Substitutions in a minibinder against Giardia ubiquitin-fold modifier 1

The surface this binder covers on ubiquitin-fold modifier 1 from Giardia is made mostly of loops, with short stretches of helix and strand. It is largely nonpolar, with leucine, valine, isoleucine and proline alongside a few acidic residues. The 63-residue binder meets it with its second and third helices.

Target sequence: MISQTIPVSDELKEAYLAQKRMIQVKIYKGFDPFYTYHVFNIPEASSTEKVIRLAARAFEIPQLEAVLINSTGDAIVPCQTILDTCRRFGTTLTVAHLKPIIPVVENYEVQAA

Starting binder sequence: LSELERFLMGMRRRILKVKRPRHRQILLQNLQFGINSAKKGNDKTAFQWLDWTGMKVDVVMAQ

Computed backbone of the complex, before any changes:
Amino acid sequence: MISQTIPVSDELKEAYLAQKRMIQVKIYKGFDPFYTYHVFNIPEASSTEKVIRLAARAFEIPQLEAVLINSTGDAIVPCQTILDTCRRFGTTLTVAHLKPIIPVVENYEVQAA
Amino acid sequence: LSELERFLMGMRRRILKVKRPRHRQILLQNLQFGINSAKKGNDKTAFQWLDWTGMKVDVVMAQ
């Protein structure tokens, strides 16, 4: 007789989930004329980097090229939990696609002023 | 030069030693976020970007 699985009881699973508070984060796609957004319901202790990964996947943005932006247009450093990020910047955020669009910057960045 | 400005300039030189252009470009963008924060007087955020970027540089260079 071989048991190859150790069943996780429903009670254990529910107790684990009940210990985790969830936070709801609304994330718009940057530079989207249709104002497309997703709402994520995720554990509040999740890293902000994980939230960027989820949003990037939802909007089909390469993960290395995605960045969260706050309501004033500033990039959010993803070194904190999503709870801490949302406490500082609100629960409505934007994920922007960091394109190496910079390809024109170094050669075309002529001083306009 | 402030201590922050010296760290930002030093990080740029470290990033430019990263061999893969794609990694280099993304890391320079992360550094630019720190520079932008510093220009707005948000030194704490600029140091956070420096720490984040430095960690990523170390990971990339170790590969």

All structures and outcomes here are computed rather than measured, so every effect on binding is a prediction. Each round alters the best design so far and is compared with it.

Q: In round 1, does W49→Y weaken or strengthen the binder's grip?

A: It is predicted to weaken it. The binder's W49, on helix 3, lies against the target loop at A75, I76 and V77. With tyrosine there is no reliable bound model; the smaller ring may cover too little of that loop.

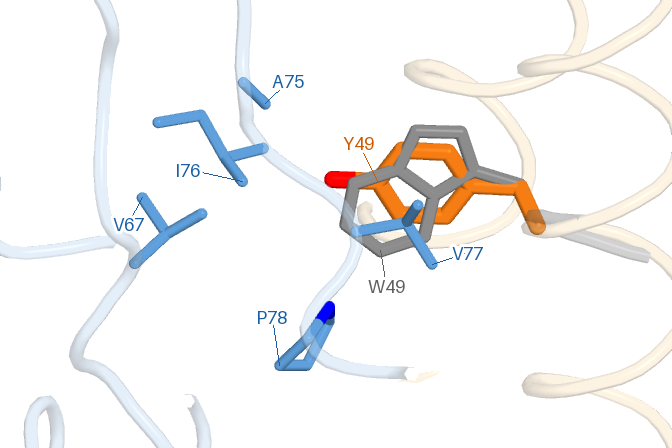
W49→Y overlaid on the earlier pose, with the old side chain gray, the new one orange and target residues including A75, I76 and V77 blue. Each close-up shows one of several predicted models, with close polar atoms joined by dashes; only those that persist from model to model count as bonds in the text.

Q: Assume round 2 introduces K44→Q, W49→I and W52→I. Is binding predicted to drop?

A: Yes, it is predicted to drop. On helix 3, K44 has no consistent partner, but the two tryptophans together cover target E49 and A75 through P78. Losing both rings may strip too much nonpolar surface, though the variant's placement is uncertain.

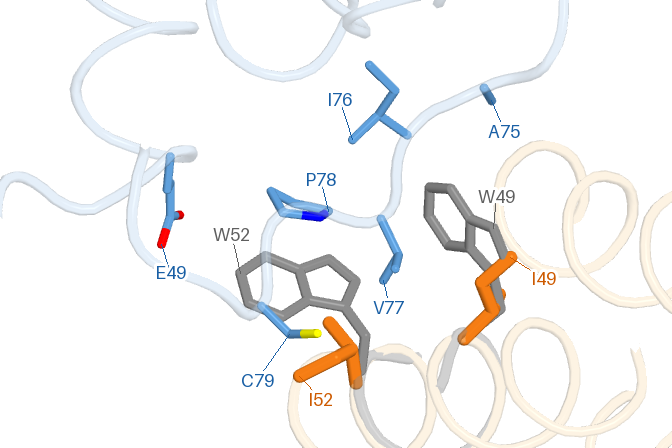
W49→I and W52→I on the earlier pose, beside target E49 and A75 through C79.

Q: What is the call on round 3, Q25→K, F33→D and Q48→D: keep, cut or indifferent?

A: Cut; predicted binding worsens. Binder Q25 rests on target P100, F33 on V67, A75 and L98, and Q48 on V77 and C79. No clear pose emerges. A charge in F33's greasy site is a plausible cost, but the three effects cannot be separated.

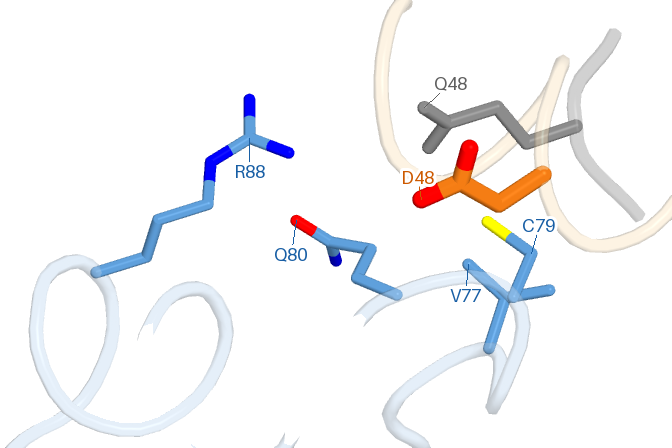
Q48→D on the earlier pose, with target V77, C79, Q80 and R88.

Q: Does F33→I, in round 4, improve binding?

A: No, it is a predicted regression, and the new contacts are uncertain. Isoleucine keeps this helix 2 position nonpolar, which suggests that spanning target V67, A75 and L98 also takes the reach or flat face of a ring.

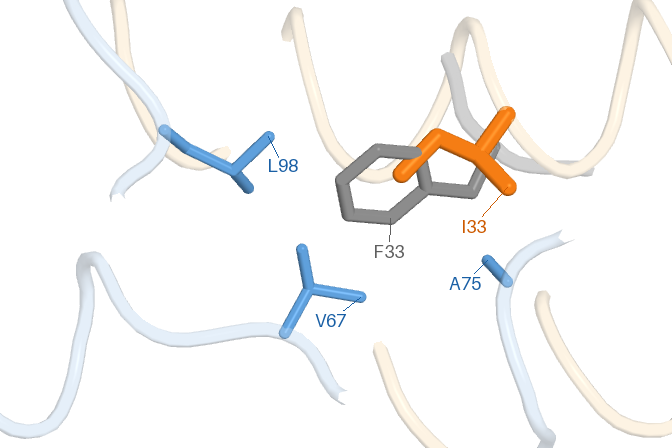
F33→I among target V67, A75 and L98.

Q: Do I26→Y, Q48→W and W49→L, in round 5, loosen or tighten the grip?

A: They are predicted to loosen it, so the starting design stays. Binder I26, on helix 2, sits against target L64 and E65. Larger rings there and at binder position 48 could crowd the interface, while leucine offers less surface than W49. Without a dependable model, the cause stays open.

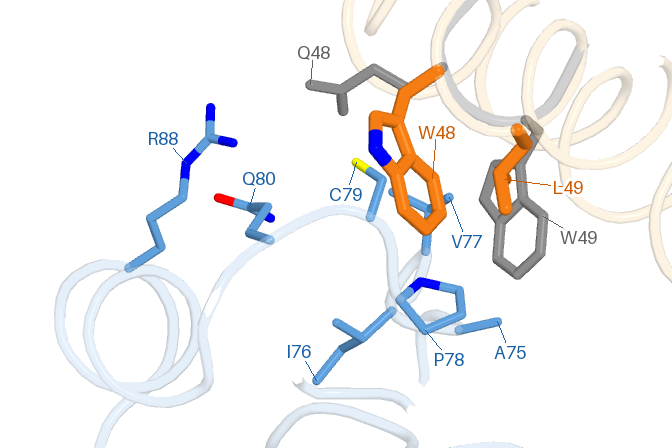
Q48→W and W49→L on the earlier pose, along target A75 through Q80.

Q: Suppose round 6 brings W52→V. Is binding expected to fall?

A: No, it is expected to rise, and V52 is carried forward. The tryptophan touches target E49, V77 and P78, whereas valine touches only P78, and binder I26 gains contact with target K99. A compact side chain on helix 3 may let the rest of the binder settle more snugly.

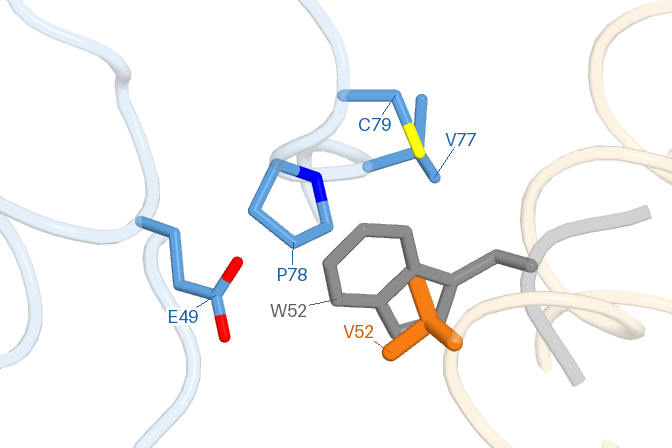
W52→V with target E49, V77, P78 and C79.

Q: Keep, cut or indifferent on round 7, K56→G?

A: Cut; modelled binding is far worse, with no trustworthy pose. Binder K56 leans on target L64. Glycine removes that side chain and, being so flexible, may also loosen helix 3.

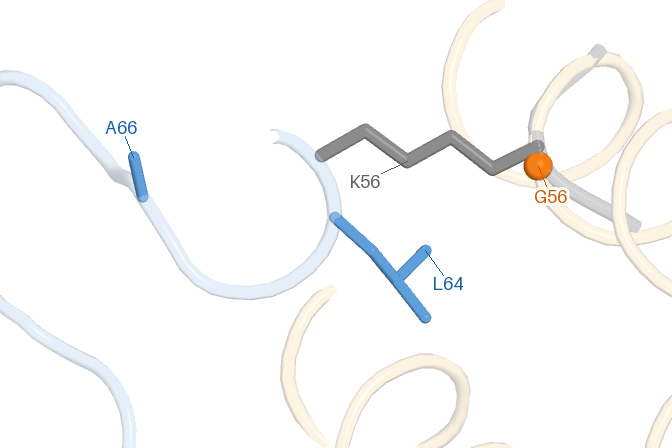
K56→G on the earlier pose, near target L64 and A66.

Q: Is round 8, R22→M, an improvement?

A: No, it is a computed step back. Binder R22, on helix 2, forms a salt bridge with target E65 and rests on P100. Methionine keeps the P100 contact but loses the charge pair, which apparently outweighs a new contact between binder Q29 and target I101.

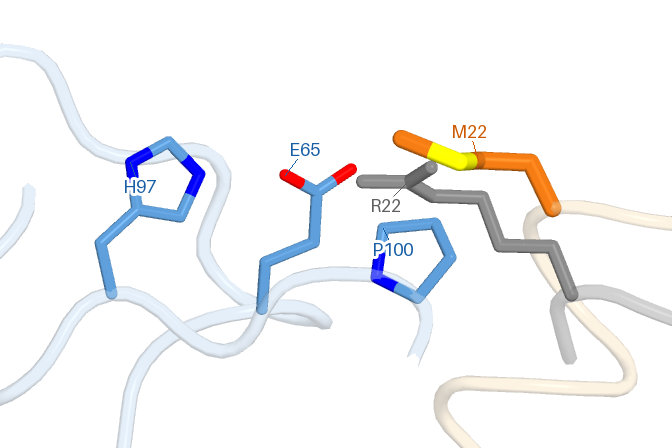
R22→M beside target E65, H97 and P100.

Q: Does Q25→I, in round 9, weaken or strengthen the hold?

A: It weakens the predicted hold. In the best design so far, Q25 on helix 2 touches target P100 and hydrogen-bonds to the backbone of I101. The variant cannot be placed with confidence, but isoleucine's side chain cannot make that bond, a likely cost.

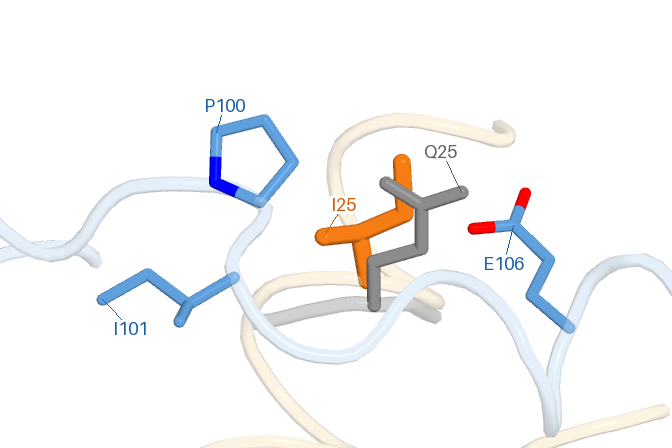
Q25→I with target P100, I101 and E106.

Q: Assume R22→A, F33→L and V52→L arrive in round 10. Is binding predicted to drop?

A: Yes, it is predicted to drop sharply, and the pose is unresolved. Alanine cannot pair with target E65, one leucine removes the ring facing target V67, A75 and L98, and the other adds bulk near target P78. Any of these could contribute.

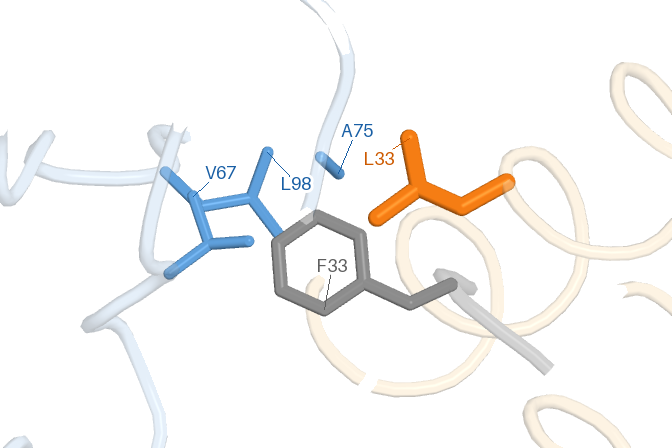
F33→L facing target V67, A75 and L98.

Q: What is the call on I26→H, K40→R and Q48→W in round 11: keep, cut or indifferent?

A: Cut; computed binding is much worse. Binder I26 nestles among target L64, E65, L98 and K99, and binder K40 pairs with target D74. Histidine may be too polar there, arginine reshapes the charged group, and tryptophan may crowd target V77 and C79. No reliable structure distinguishes these explanations.

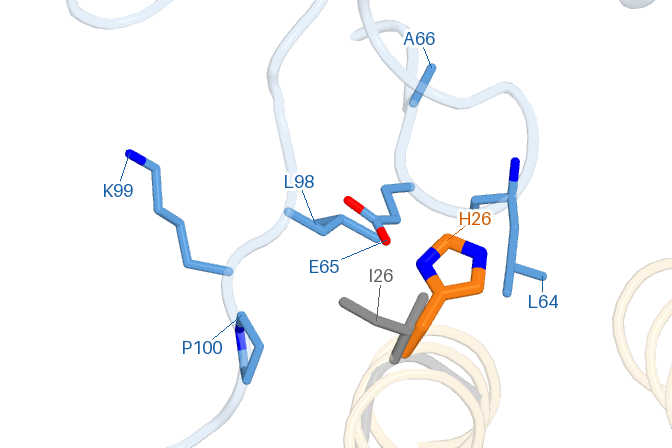
I26→H on the earlier pose, among target L64, E65, L98 and K99.

Q: Does round 12, with R22→H, Q29→I and W49→I, improve binding?

A: No, it is a large predicted regression, with no settled pose. The original residues supply the salt bridge to target E65, a hydrogen bond to the target's K99 backbone, and cover for its A75 to P78 loop. The replacements probably compromise all three.

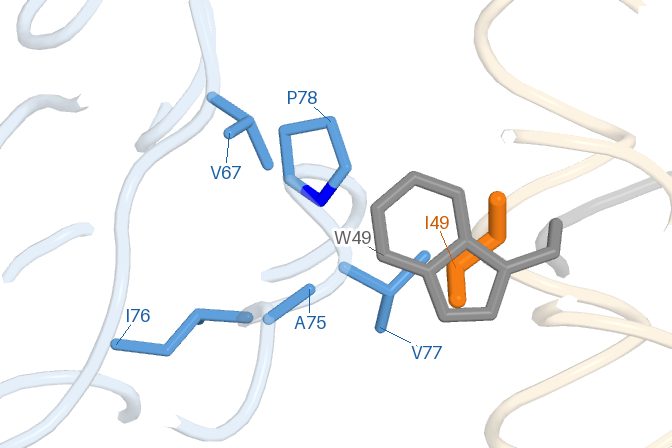
W49→I on the earlier pose, with target V67 and A75 through P78.

Q: In round 13, does N30→H weaken or strengthen the grip?

A: It is predicted to strengthen it greatly, and H30 is kept. On helix 2, N30 only grazes target L64 and L98. Histidine hydrogen-bonds to the L64 backbone and lies against L98, so its ring seems to meet both a polar and a nonpolar need. Binder L27 also gains contact with target L64, and binder K56 forms a salt bridge with target E49.

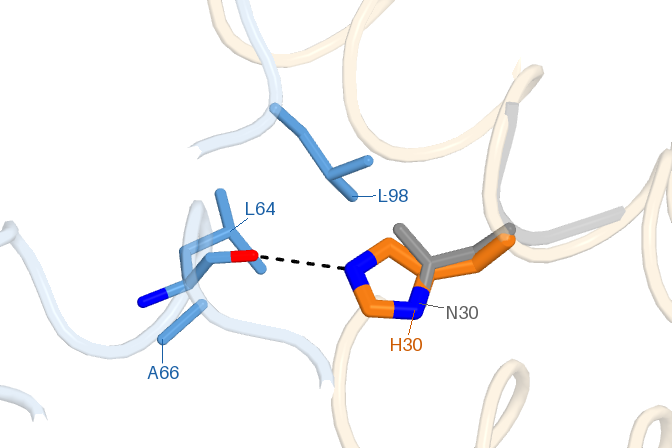
N30→H with target L64, A66 and L98.

Q: Suppose round 14 adds H23→K, Q48→E and L50→I. Is binding expected to fall?

A: No, it is expected to rise, and all three carry forward. K23 still touches target L64, E48 still touches target V77 and C79, and I50, like L50, has no lasting target contact. Binder V52 now also reaches target C79, but the contacts do not clearly explain the gain or single out a substitution.

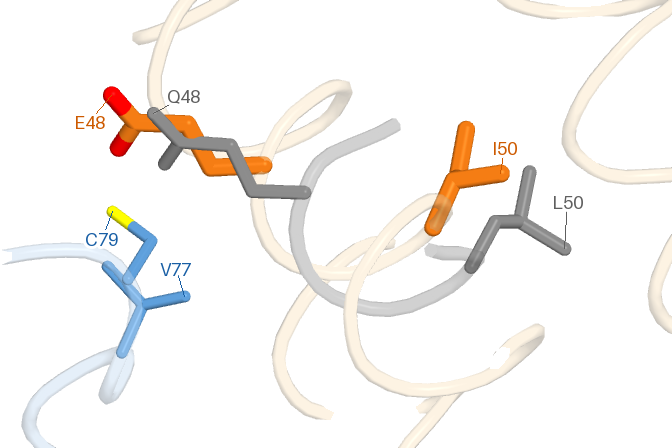
Q48→E and L50→I with target V77 and C79.

Q: Keep, cut or indifferent on F33→T in round 15?

A: Cut; predicted binding worsens greatly, and the binder's position becomes uncertain. Threonine is short and partly polar, so it probably leaves bare much of the patch that F33 covers at target V67, A75 and L98.

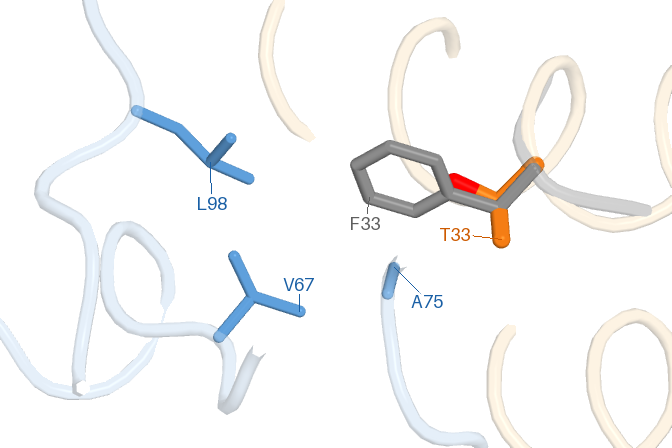
F33→T on the earlier pose, facing target V67, A75 and L98.

Q: Is H30→K, in round 16, an improvement?

A: No, it is a large computed setback, with no convincing bound model. A flexible, charged lysine seems unable to reproduce histidine's combination of a bond to the target's L64 backbone and a ring against L98.

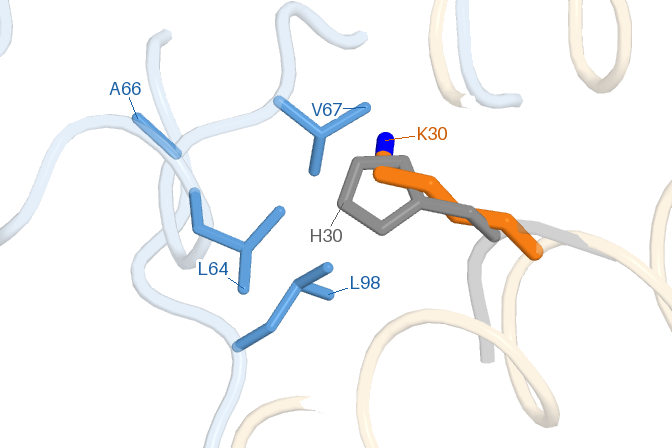
H30→K on the earlier pose, near target L64, A66, V67 and L98.

Q: Do P21→K, K23→H and E48→Q, in round 17, loosen or tighten the grip?

A: They are predicted to loosen it greatly, and are left out. Two restore the starting residues facing target L64 and target V77 and C79. Binder P21 has no consistent target contact but may help shape helix 2. The variant's pose is uncertain, and the earlier contacts do not explain so large a loss.

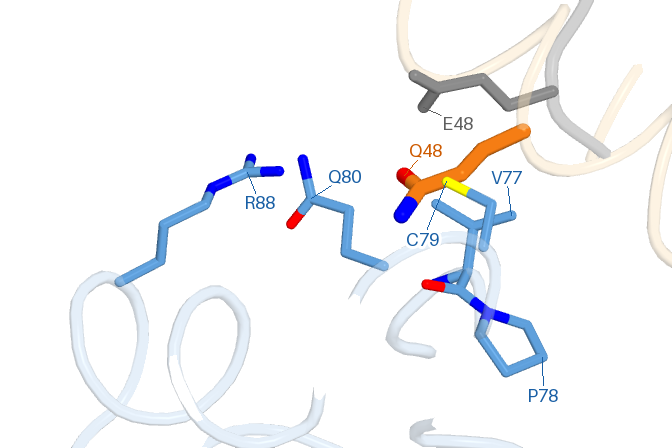
E48→Q on the earlier pose, with target V77 through Q80 and R88.

The best design overall comes from round 14. It carries H23→K, N30→H, Q48→E, L50→I and W52→V, has a confidently modelled interface, and is predicted to bind far better than the start.

Final binder sequence: LSELERFLMGMRRRILKVKRPRKRQILLQHLQFGINSAKKGNDKTAFEWIDVTGMKVDVVMAQ

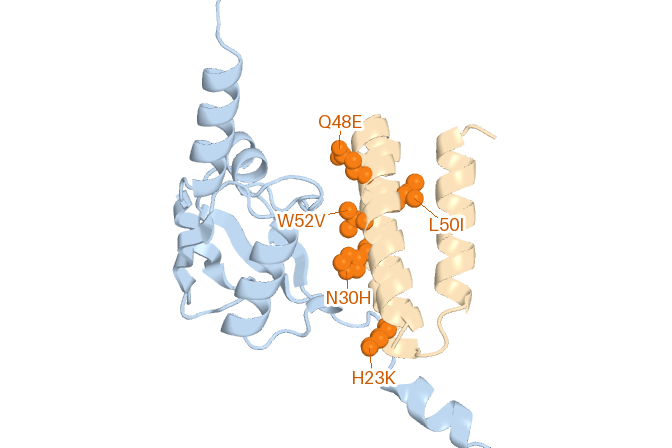
The whole final complex, with the target pale blue, the binder pale orange and side chains that differ from the start as orange spheres.

Against this target, the predictions favor two aromatic anchors on the binder: F33 over target V67, A75 and L98, and W49 along the target's A75 to P78 loop. They favor histidine at binder position 30, bonding to the target's L64 backbone, and a compact valine at position 52 beside target P78 and C79. The binder's nonpolar I26 fits between target L64 and L98, though it is only ever changed alongside other residues.

Around that core, the favored design pairs binder R22, K40 and K56 with the target's acidic E65, D74 and E49, respectively, and keeps glutamines at 25 and 29 that can bond to exposed loop backbone. Binder K23, E48 and I50 are supported only as a group. The predictions argue against shrinking either aromatic anchor, removing the charge at 22, or placing isoleucine at 25, lysine at 30 or glycine at 56.